Improving a nanobody against a DUF6916 family protein

Target, a DUF6916 family protein from Nocardioides aromaticivorans (possibly one domain of it): MQWLTHDDFAGRIGETFTVATADGGRVALVLVEATLGPDLGGPGPDGATRHQFALVLDGPDGLGQAVRRVEHGDLGTIDLFLVPIGHGRYEAAFG

Starting binder, a nanobody of 113 residues: EVQLVESGGGVVQPGGSLRLSCVASRISSSDYTLAWYRQTPGNQRDWLATIISESRTLYADSVKGRFTVSRDNAKNTVYLQMNSLRPEDTALYYCRDSEPLYWGQGTLVTVSS

Co-folded model of the target and the binder:
Amino acid sequence: MQWLTHDDFAGRIGETFTVATADGGRVALVLVEATLGPDLGGPGPDGATRHQFALVLDGPDGLGQAVRRVEHGDLGTIDLFLVPIGHGRYEAAFG
Amino acid sequence: EVQLVESGGGVVQPGGSLRLSCVASRISSSDYTLAWYRQTPGNQRDWLATIISESRTLYADSVKGRFTVSRDNAKNTVYLQMNSLRPEDTALYYCRDSEPLYWGQGTLVTVSS
């Protein structure tokens, strides 16, 4: 799993991440928020640290909660645990 | 590859309206996502609105209710209708294709009292 920080996303509001659906289709998720949390997260690989942060992405309704492999033109392929929060919005939290 | 051309910028009084256009010269697809941004000097580009497919649209809170994005597929054009303009809307406005990530030259909007 990539070790990502808030800075990897903060300048990318409005950018699109593409996820494959189970039926073989693809859907666009649009990054609409990237928010620093108040606290440092737990230790990462090799003892790295980062602030907790969260992303909100907009997508079609009906994507169930799952770890989803998403593609982005600059960041490449990343895994996001996406939790539906209503109205086509999904949160990915990073501790 | 897609070339995107913004137009429709100009000088307008506060409270006025403008409609910006973004013409995609080579590709028209119902799955084609296009977004509007604006930028003032010394600042990063701010996302404003996205049209994803046919009728799925998104807005930043700062413009919701005042700006409307729409698409005319027959003309390969996406519009940004801007109403109730304020001096803080003065900026260079860009449209952008989500794949590949491509910026146009922008169109300048000046809201001057």
């Amino acid at each position: 799993m990539q070790w990502l920080t808030h800075d990897d996303f903060a300048g990318r509001i409005g950018e699109t991440f593409t996820v494959a659906t189970a039926d073989g289709g693809r859907v666009a998720l649009v990054l609409v928020e990237a928010t620093l949390g108040p606290d440092l997260g737990g230790p990462g690989p090799d003892g790295a640290t980062r602030h907790q942060f969260a992303l909100v992405l907009d997508g079609p309704d009906g994507l169930g909660q799952a770890v989803r492999r998403v593609e982005h033109g600059d960041l490449g392929t990343i895994d996001l645990f996406l939790v539906p929060i209503g109205h086509g919005r999904y949160e990915a939290a990073f501790g | 590859e897609v070339q995107l051309v913004e137009s429709g910028g100009g000088v307008v009084q506060p409270g006025g309206s403008l409609r910006l256009s973004c013409v995609a010269s080579r590709i028209s697809s119902s799955d084609y996502t296009l977004a509007w941004y604006r930028q003032t000097p010394g600042n990063q580009r701010d996302w404003l609105a996205t049209i994803i497919s046919e009728s799925r649209t998104l807005y930043a809170d700062s413009v919701k209710g005042r700006f409307t994005v729409s698409r005319d597929n027959a003309k390969n054009t996406v519009y940004l209708q801007m109403n109730s303009l304020r001096p803080e809307d003065t900026a260079l406005y860009y449209c952008r294709d989500s794949e590949p990530l491509y910026w146009g030259q922008g169109t300048l909007v000046t809201v001057s009292s």

The site lies mostly on strands of the target, at G14, E15, T16, A28, V30, V32, D58 and R89, with I13, G59, P60 and D74 in loops. Residues are numbered sequentially along each chain, without an antibody numbering scheme. Every structure and binding outcome here is a prediction, and nothing has been measured.

Each round makes replacements in the current lead, the best design so far. The starting nanobody is the first lead, although the prediction cannot settle where it sits on the target.

Round 1 tries T50Y/R56Y/S98R, and the modelled interaction gets weaker. Two tyrosines enter CDR2 and an arginine enters CDR3. Neither parent nor variant has a reliable placement, so there are no contacts to explain the decline.

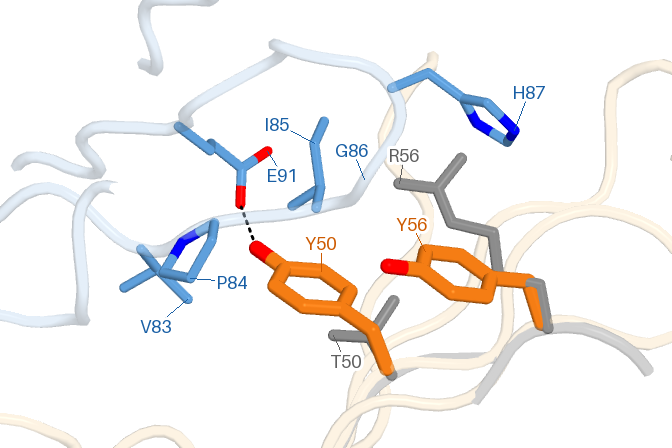
R56Y/T50Y near target V83, P84 and I85, with the old binder overlaid on the new pose, old side chains gray, new ones orange and target residues blue. Each close-up shows one of several predicted models, with close polar atoms joined by dashes; some don't hold up in repeat predictions, and the text doesn't count them.

In round 2, T33L/R56L/L101A is expected to hurt. It puts leucines in CDR1 and CDR2 and trims one from CDR3. The binding position stays uncertain, leaving the cause unknown, and the starting design remains the current lead.

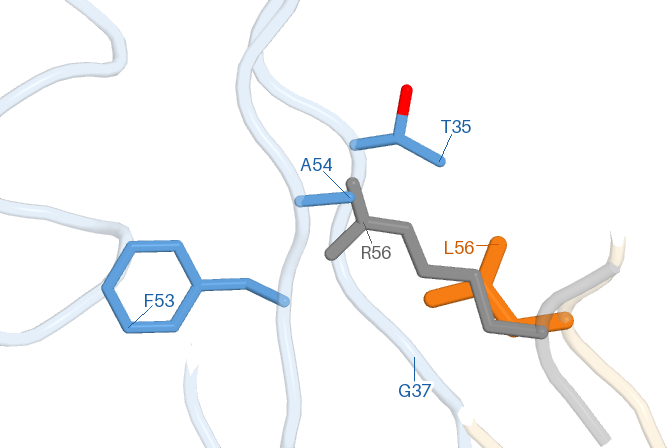
R56L near target T35, F53 and A54, with the old binder overlaid on the new pose.

Round 3 brings S53T/L58I/S98N, which is predicted to be helpful. The nanobody now takes up a defined position. Its I58, in CDR2, rests against target V30 and D58, while its N98, in CDR3, lies against target T16 and hydrogen bonds to that residue's backbone. The binder's T53 makes no consistent contact. A hydrophobic side chain suits a valine neighbor, and an amide can pair with a strand's exposed backbone, so I58 and N98 are plausible contributors, though neither is tested alone. This variant becomes the current lead.

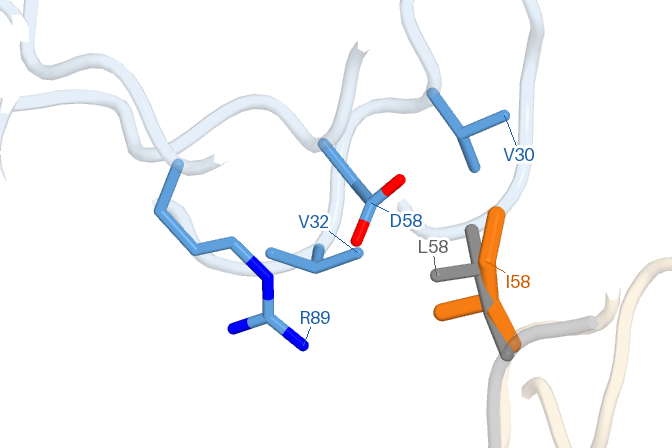
L58I with target V30, V32, D58 and R89.

With T33R/A35P/I58L in round 4, the modelled interaction gets much weaker, and the defined position is lost. In the lead, CDR1 residues T33 and A35 only graze target T16 and G14. Arginine may be too large for that space, proline may disturb the nanobody's own strand, and leucine changes the shape presented to target V30. Any of these could be responsible.

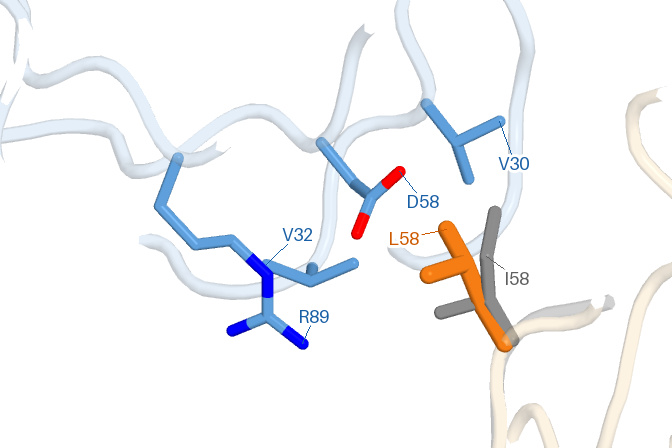
I58L with target V30, V32 and D58, overlaid on the earlier design's pose.

Round 5 tests T33R/R56S/I58D, expected to be a far weaker binder. The lead's R56 forms a salt bridge with target D58, hydrogen bonds to the backbone of target A28 and D58, and lies against target G59. Serine is too short to do all that. Aspartate at binder position 58 would also set a negative charge beside target V30 and D58, a likely mismatch. No dependable pose remains.

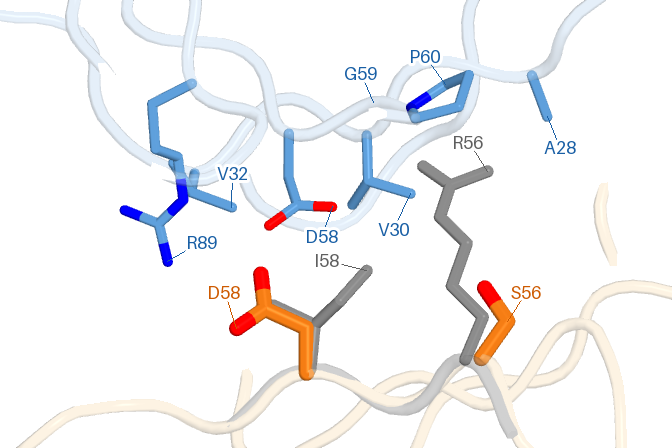
R56S/I58D with target A28, V30, D58 and G59, overlaid on the earlier design's pose.

Round 6 makes T33P/R56L/L101G, and the modelled interaction gets stronger. The binder's P33 sits against target T16, which threonine only brushed. Its L56 gives up arginine's salt bridge and hydrogen bonds and lies along target G59 and P60, while position 101 stays clear of the target. Elsewhere, binder W47 and T50 gain contact with target V30, binder K64 moves away from the like charge of target R89, and binder R96 stops packing against target E15.

Closer nonpolar packing seems to outweigh the lost polar contacts. R56L was also part of round 2, so its presence alone does not decide an outcome. All three replacements are carried forward.

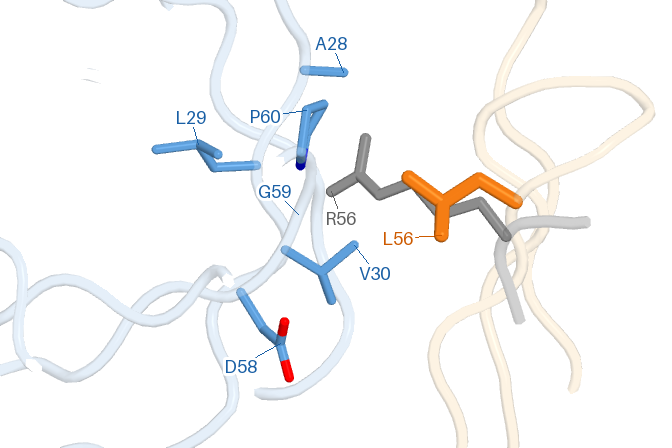
R56L with target A28, D58, G59 and P60.

In round 7, P33V/L56V/I58L is predicted to be very harmful. Each replacement keeps a nonpolar side chain but reshapes a contact: binder position 33 with target T16, 56 with target G59 and P60, and 58 with target V30 and D58. The nanobody can no longer be placed reliably, which suggests that shape matters here as well as hydrophobicity.

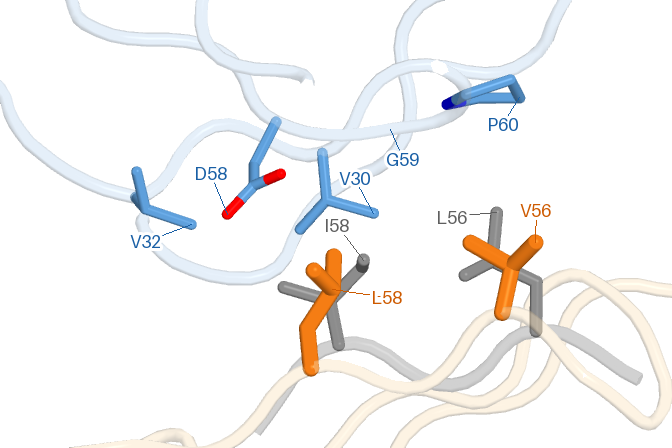
I58L/L56V with target V30, D58, G59 and P60.

T50S/N98E/P100G, in round 8, is expected to hurt badly. The lead's T50 hydrogen bonds to the backbone of target G14 and touches target V30, and serine keeps the hydroxyl but drops the methyl group. Glutamate at 98 cannot donate a hydrogen bond as asparagine can, and it brings a negative charge near target E15. Glycine at 100 removes a ring that rested on target G73 and D74. The pose dissolves, with no way to apportion the blame.

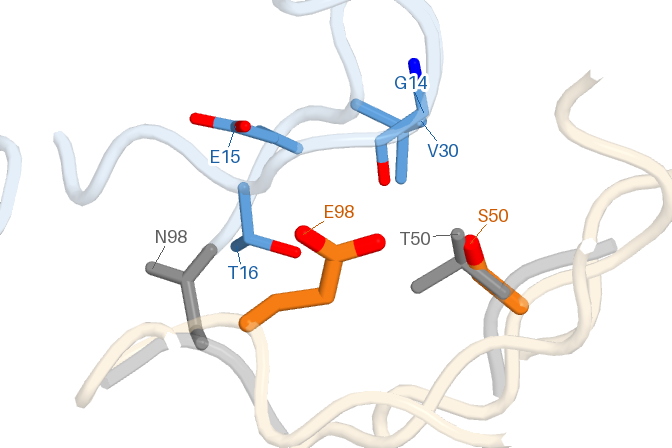
N98E/T50S with target G14, E15, T16 and V30, overlaid on the earlier design's pose.

Round 9 introduces S55E/E99D/P100N, which is expected to be a stronger binder. The replaced residues do little directly: binder E55 stays off the target, D99 just brushes target G73, and N100 loses proline's contacts with target G73 and D74. Their neighbors shift, however. Binder N98 trades its hydrogen bond to the backbone of target T16 for one to the backbone of target G14, and binder R96 again packs against target E15. The gain may come from a better seated CDR3, even though binder K64 returns to the vicinity of target R89. This design takes over as the current lead.

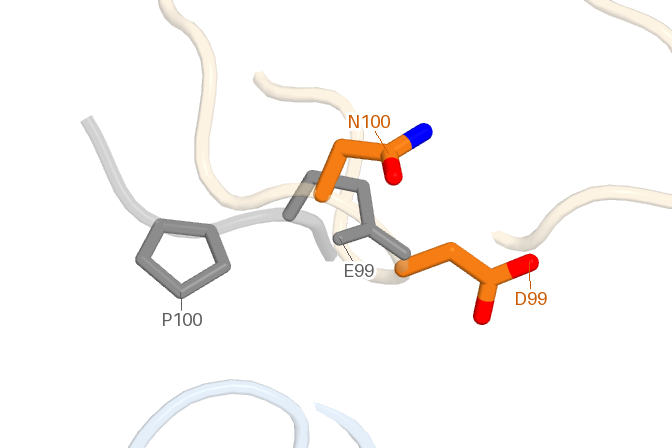
P100N/E99D with the old binder overlaid on the new pose and no target residue close enough to draw.

For A35K/I58L/N98Y in round 10, the modelled interaction gets far weaker. The lead's N98 hydrogen bonds to target T16 and the backbone of target G14, and lies against target E15 and T16. A tyrosine ring is unlikely to reproduce that compact arrangement. Lysine adds length where binder A35 grazes target G14, and leucine again alters the contact with target V30. The variant has no settled placement.

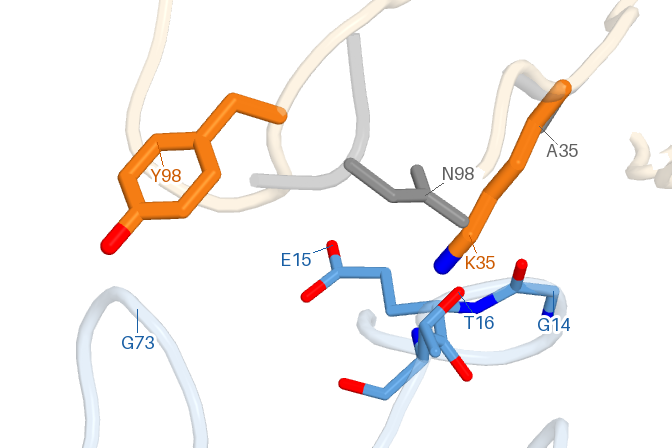
N98Y/A35K with target G14, E15 and T16, overlaid on the earlier design's pose.

Round 11 tries T50I/I58L/D99E, predicted to be severely harmful. Isoleucine at binder position 50 lacks the hydroxyl that can hydrogen bond to target G14, and the replacements at 50 and 58 both change the surface facing target V30. The binder's D99 had only a marginal contact with target G73, so the CDR2 changes are the likelier reasons that the pose is lost.

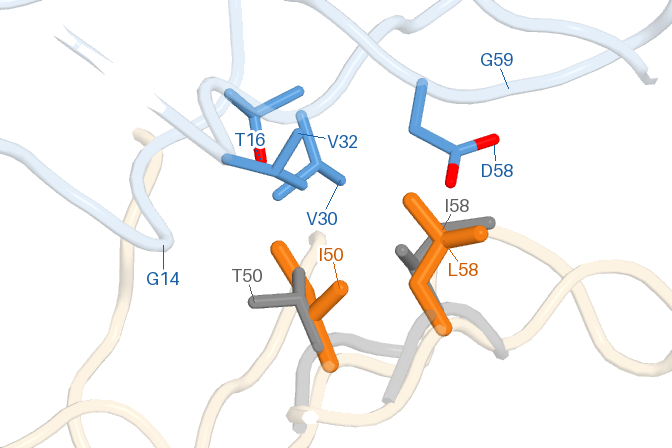
I58L/T50I with target G14, V30 and D58, overlaid on the earlier design's pose.

In round 12, I58E/R96K/N98D yields what is expected to be a much weaker binder, again without a clear position on the target. The lead's R96 forms salt bridges with target E15 and D74, despite lying near target R12. Lysine keeps the charge but has less reach and fewer hydrogen bond donors. The other replacements put acids beside acids, binder E58 by target D58 and binder D98 by target E15, so repulsion is a reasonable suspect.

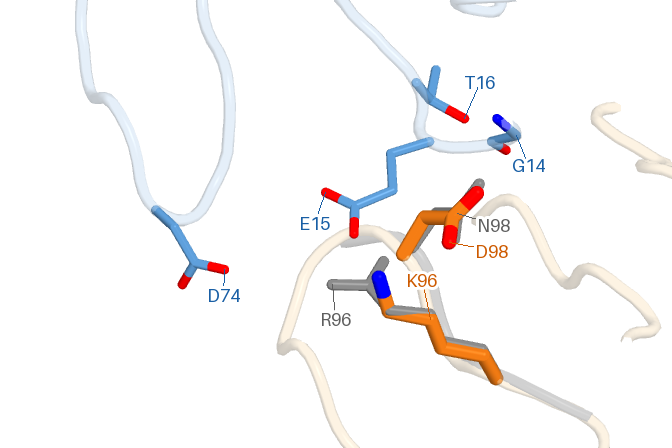
N98D/R96K with target G14, E15, T16 and D74, overlaid on the earlier design's pose.

Round 13 makes A35V/I52Y/L56H, and the modelled interaction weakens sharply. In the lead's CDR2, I52 fits against target A28 and V30, and L56 against target G59 and P60. Both become more polar rings, while binder position 35 grows beside target G14. Crowding could explain why no reliable pose is found.

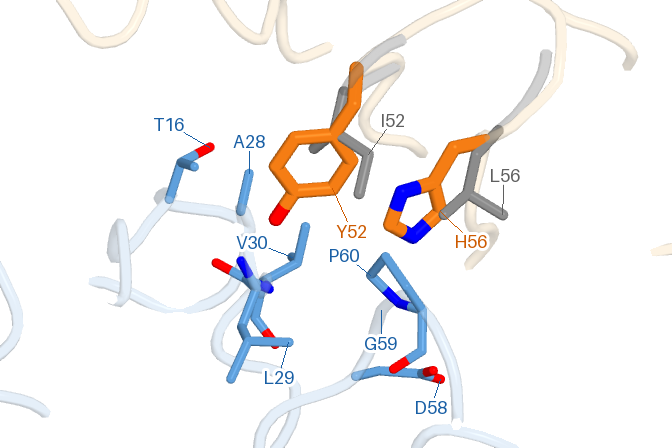
I52Y/L56H with target A28, V30, G59 and P60, overlaid on the earlier design's pose.

Round 14 tests L56Y alone, and it is expected to hurt. The binder's tyrosine keeps leucine's contacts with target G59 and P60 and adds a hydrogen bond to the backbone of target G59. The contacts therefore do not explain the decline. Still, this single replacement shows that the prediction prefers leucine here, and that an extra hydrogen bond need not improve a design.

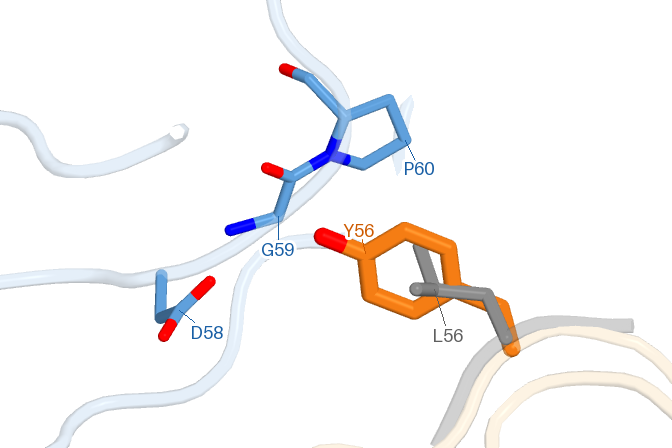
L56Y with target D58, G59 and P60.

In round 15, P33R/L56Y/N98L is predicted to be highly harmful. Tyrosine at 56 kept a defined pose by itself, whereas this variant has none, which points toward the other two replacements. Both affect binder residues that meet target T16: arginine is much larger than proline, and leucine cannot make asparagine's side-chain hydrogen bonds.

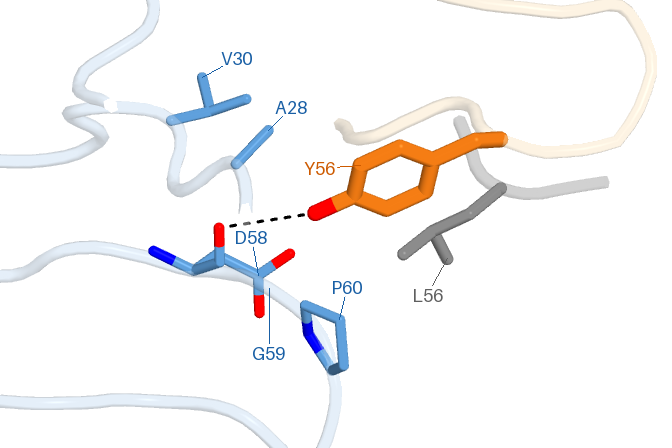
L56Y with target A28, D58, G59 and P60.

Round 16 brings P33Q/A35Q/N98H, and the modelled interaction gets much weaker. All three binder positions face the target strand running from G14 to T16, and all three grow. Glutamine and histidine can form hydrogen bonds, but the loss of a settled pose suggests that at least one of them fits poorly against this strand.

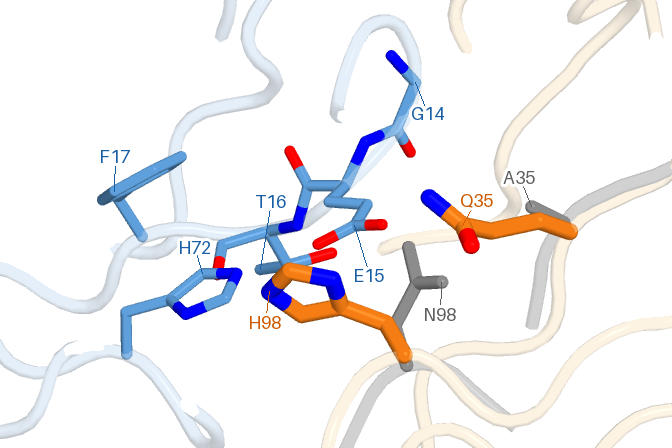
N98H/A35Q with target G14, E15 and T16, overlaid on the earlier design's pose.

L56R/I58L/N98D, in round 17, is expected to hurt greatly, and the placement again becomes uncertain. Arginine at binder position 56 was compatible with a pose in round 3, so the other replacements draw more suspicion. Aspartate at 98 has asparagine's size, but it lacks the amide donor and adds a charge near target E15. Leucine at 58, facing target V30, has never appeared in a reliably placed design, though it always comes with other differences.

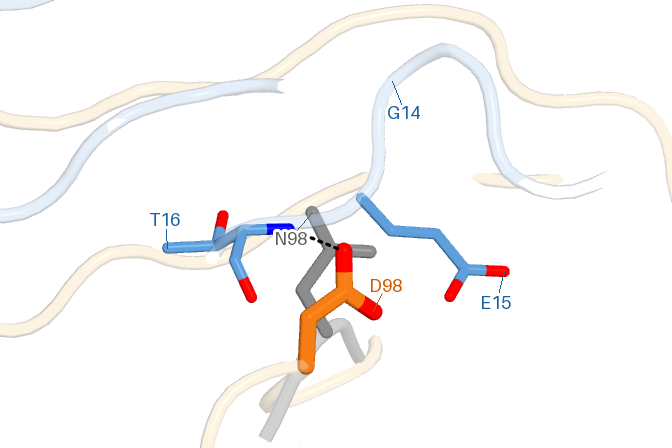
N98D with target G14, E15 and T16.

Round 18 tries L56V/R96L/D99Y, expected to be a far weaker binder. This variant keeps a pose, so its losses can be traced. The shorter binder V56 no longer holds target G59 and P60. Binder L96 only grazes target E15, without arginine's salt bridges, and binder Y99 merely skims target R26 and G73. The binder's N98, though unchanged, loses its hydrogen bonds to target G14 and T16. Framework residue R45 of the binder picks up a salt bridge with target E15, but apparently cannot make up the difference.

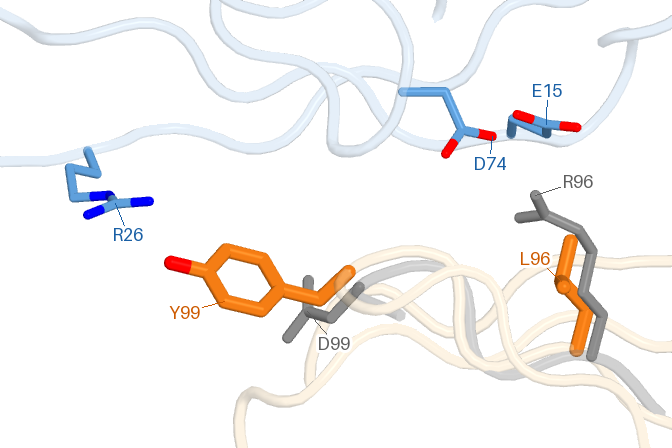
R96L/D99Y with target E15, R26 and D74.

Round 19 tests L34V alone, and it is predicted to be helpful. This CDR1 residue has no lasting contact with the target as either leucine or valine, so the contacts do not account for the gain. It lies between the binder's P33 and A35, and a change in internal packing might adjust how they are presented. The replacement is kept.

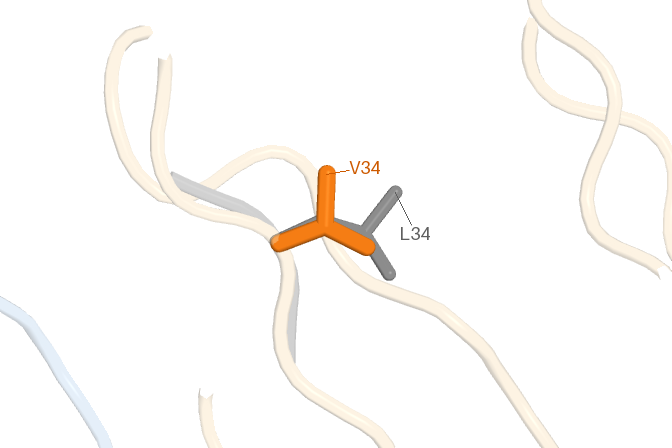
L34V, with no target residue close enough to draw.

The round 19 design is the best overall. It carries T33P/L34V/S53T/S55E/R56L/L58I/S98N/E99D/P100N/L101G, has a confidently predicted interface, and is expected to be a far stronger binder than the starting nanobody.

Final design: EVQLVESGGGVVQPGGSLRLSCVASRISSSDYPVAWYRQTPGNQRDWLATIITEELTIYADSVKGRFTVSRDNAKNTVYLQMNSLRPEDTALYYCRDNDNGYWGQGTLVTVSS

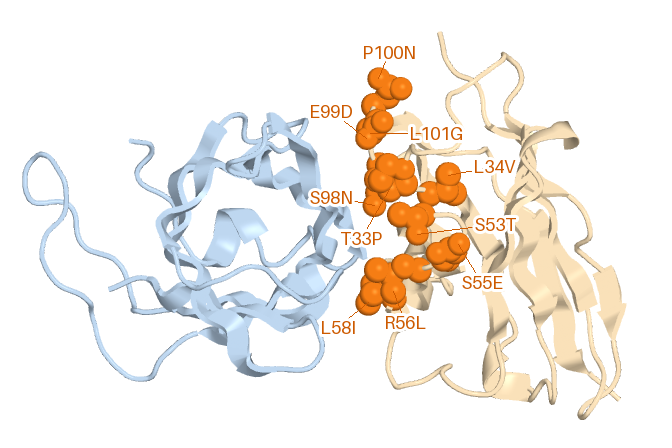
The whole final complex, with the target pale blue, the binder pale orange and side chains that differ from the start as orange spheres.

The predictions favor a binder that covers the nonpolar patch around target V30 with closely fitting side chains. Binder W47 lies against target I13, G14, V30 and V32, binder I52 against target A28 and V30, and binder I58 against target V30 and D58. Leucine at binder position 56 extends that surface over target G59 and P60.

Along the target's I13 to T16 stretch, they favor well placed polar groups. Binder Y37 hydrogen bonds to the backbone of target I13, and binder T50 to that of target G14 while also touching target V30. A small neutral amide, binder N98, hydrogen bonds to target G14 and T16. Binder R96 supplies a positive charge for target E15, and the compact binder P33 rests on target T16. Away from the contacts, valine is preferred to leucine at binder position 34.

The predictions disfavor acids at binder positions 58 and 98, large side chains at 33, 35, 52 and 98, tyrosine at 56, and even conservative swaps such as I58L, T50S and R96K. Of these warnings, only the one against tyrosine at 56 rests on a replacement tested alone, so the rest are best read as patterns across combined changes.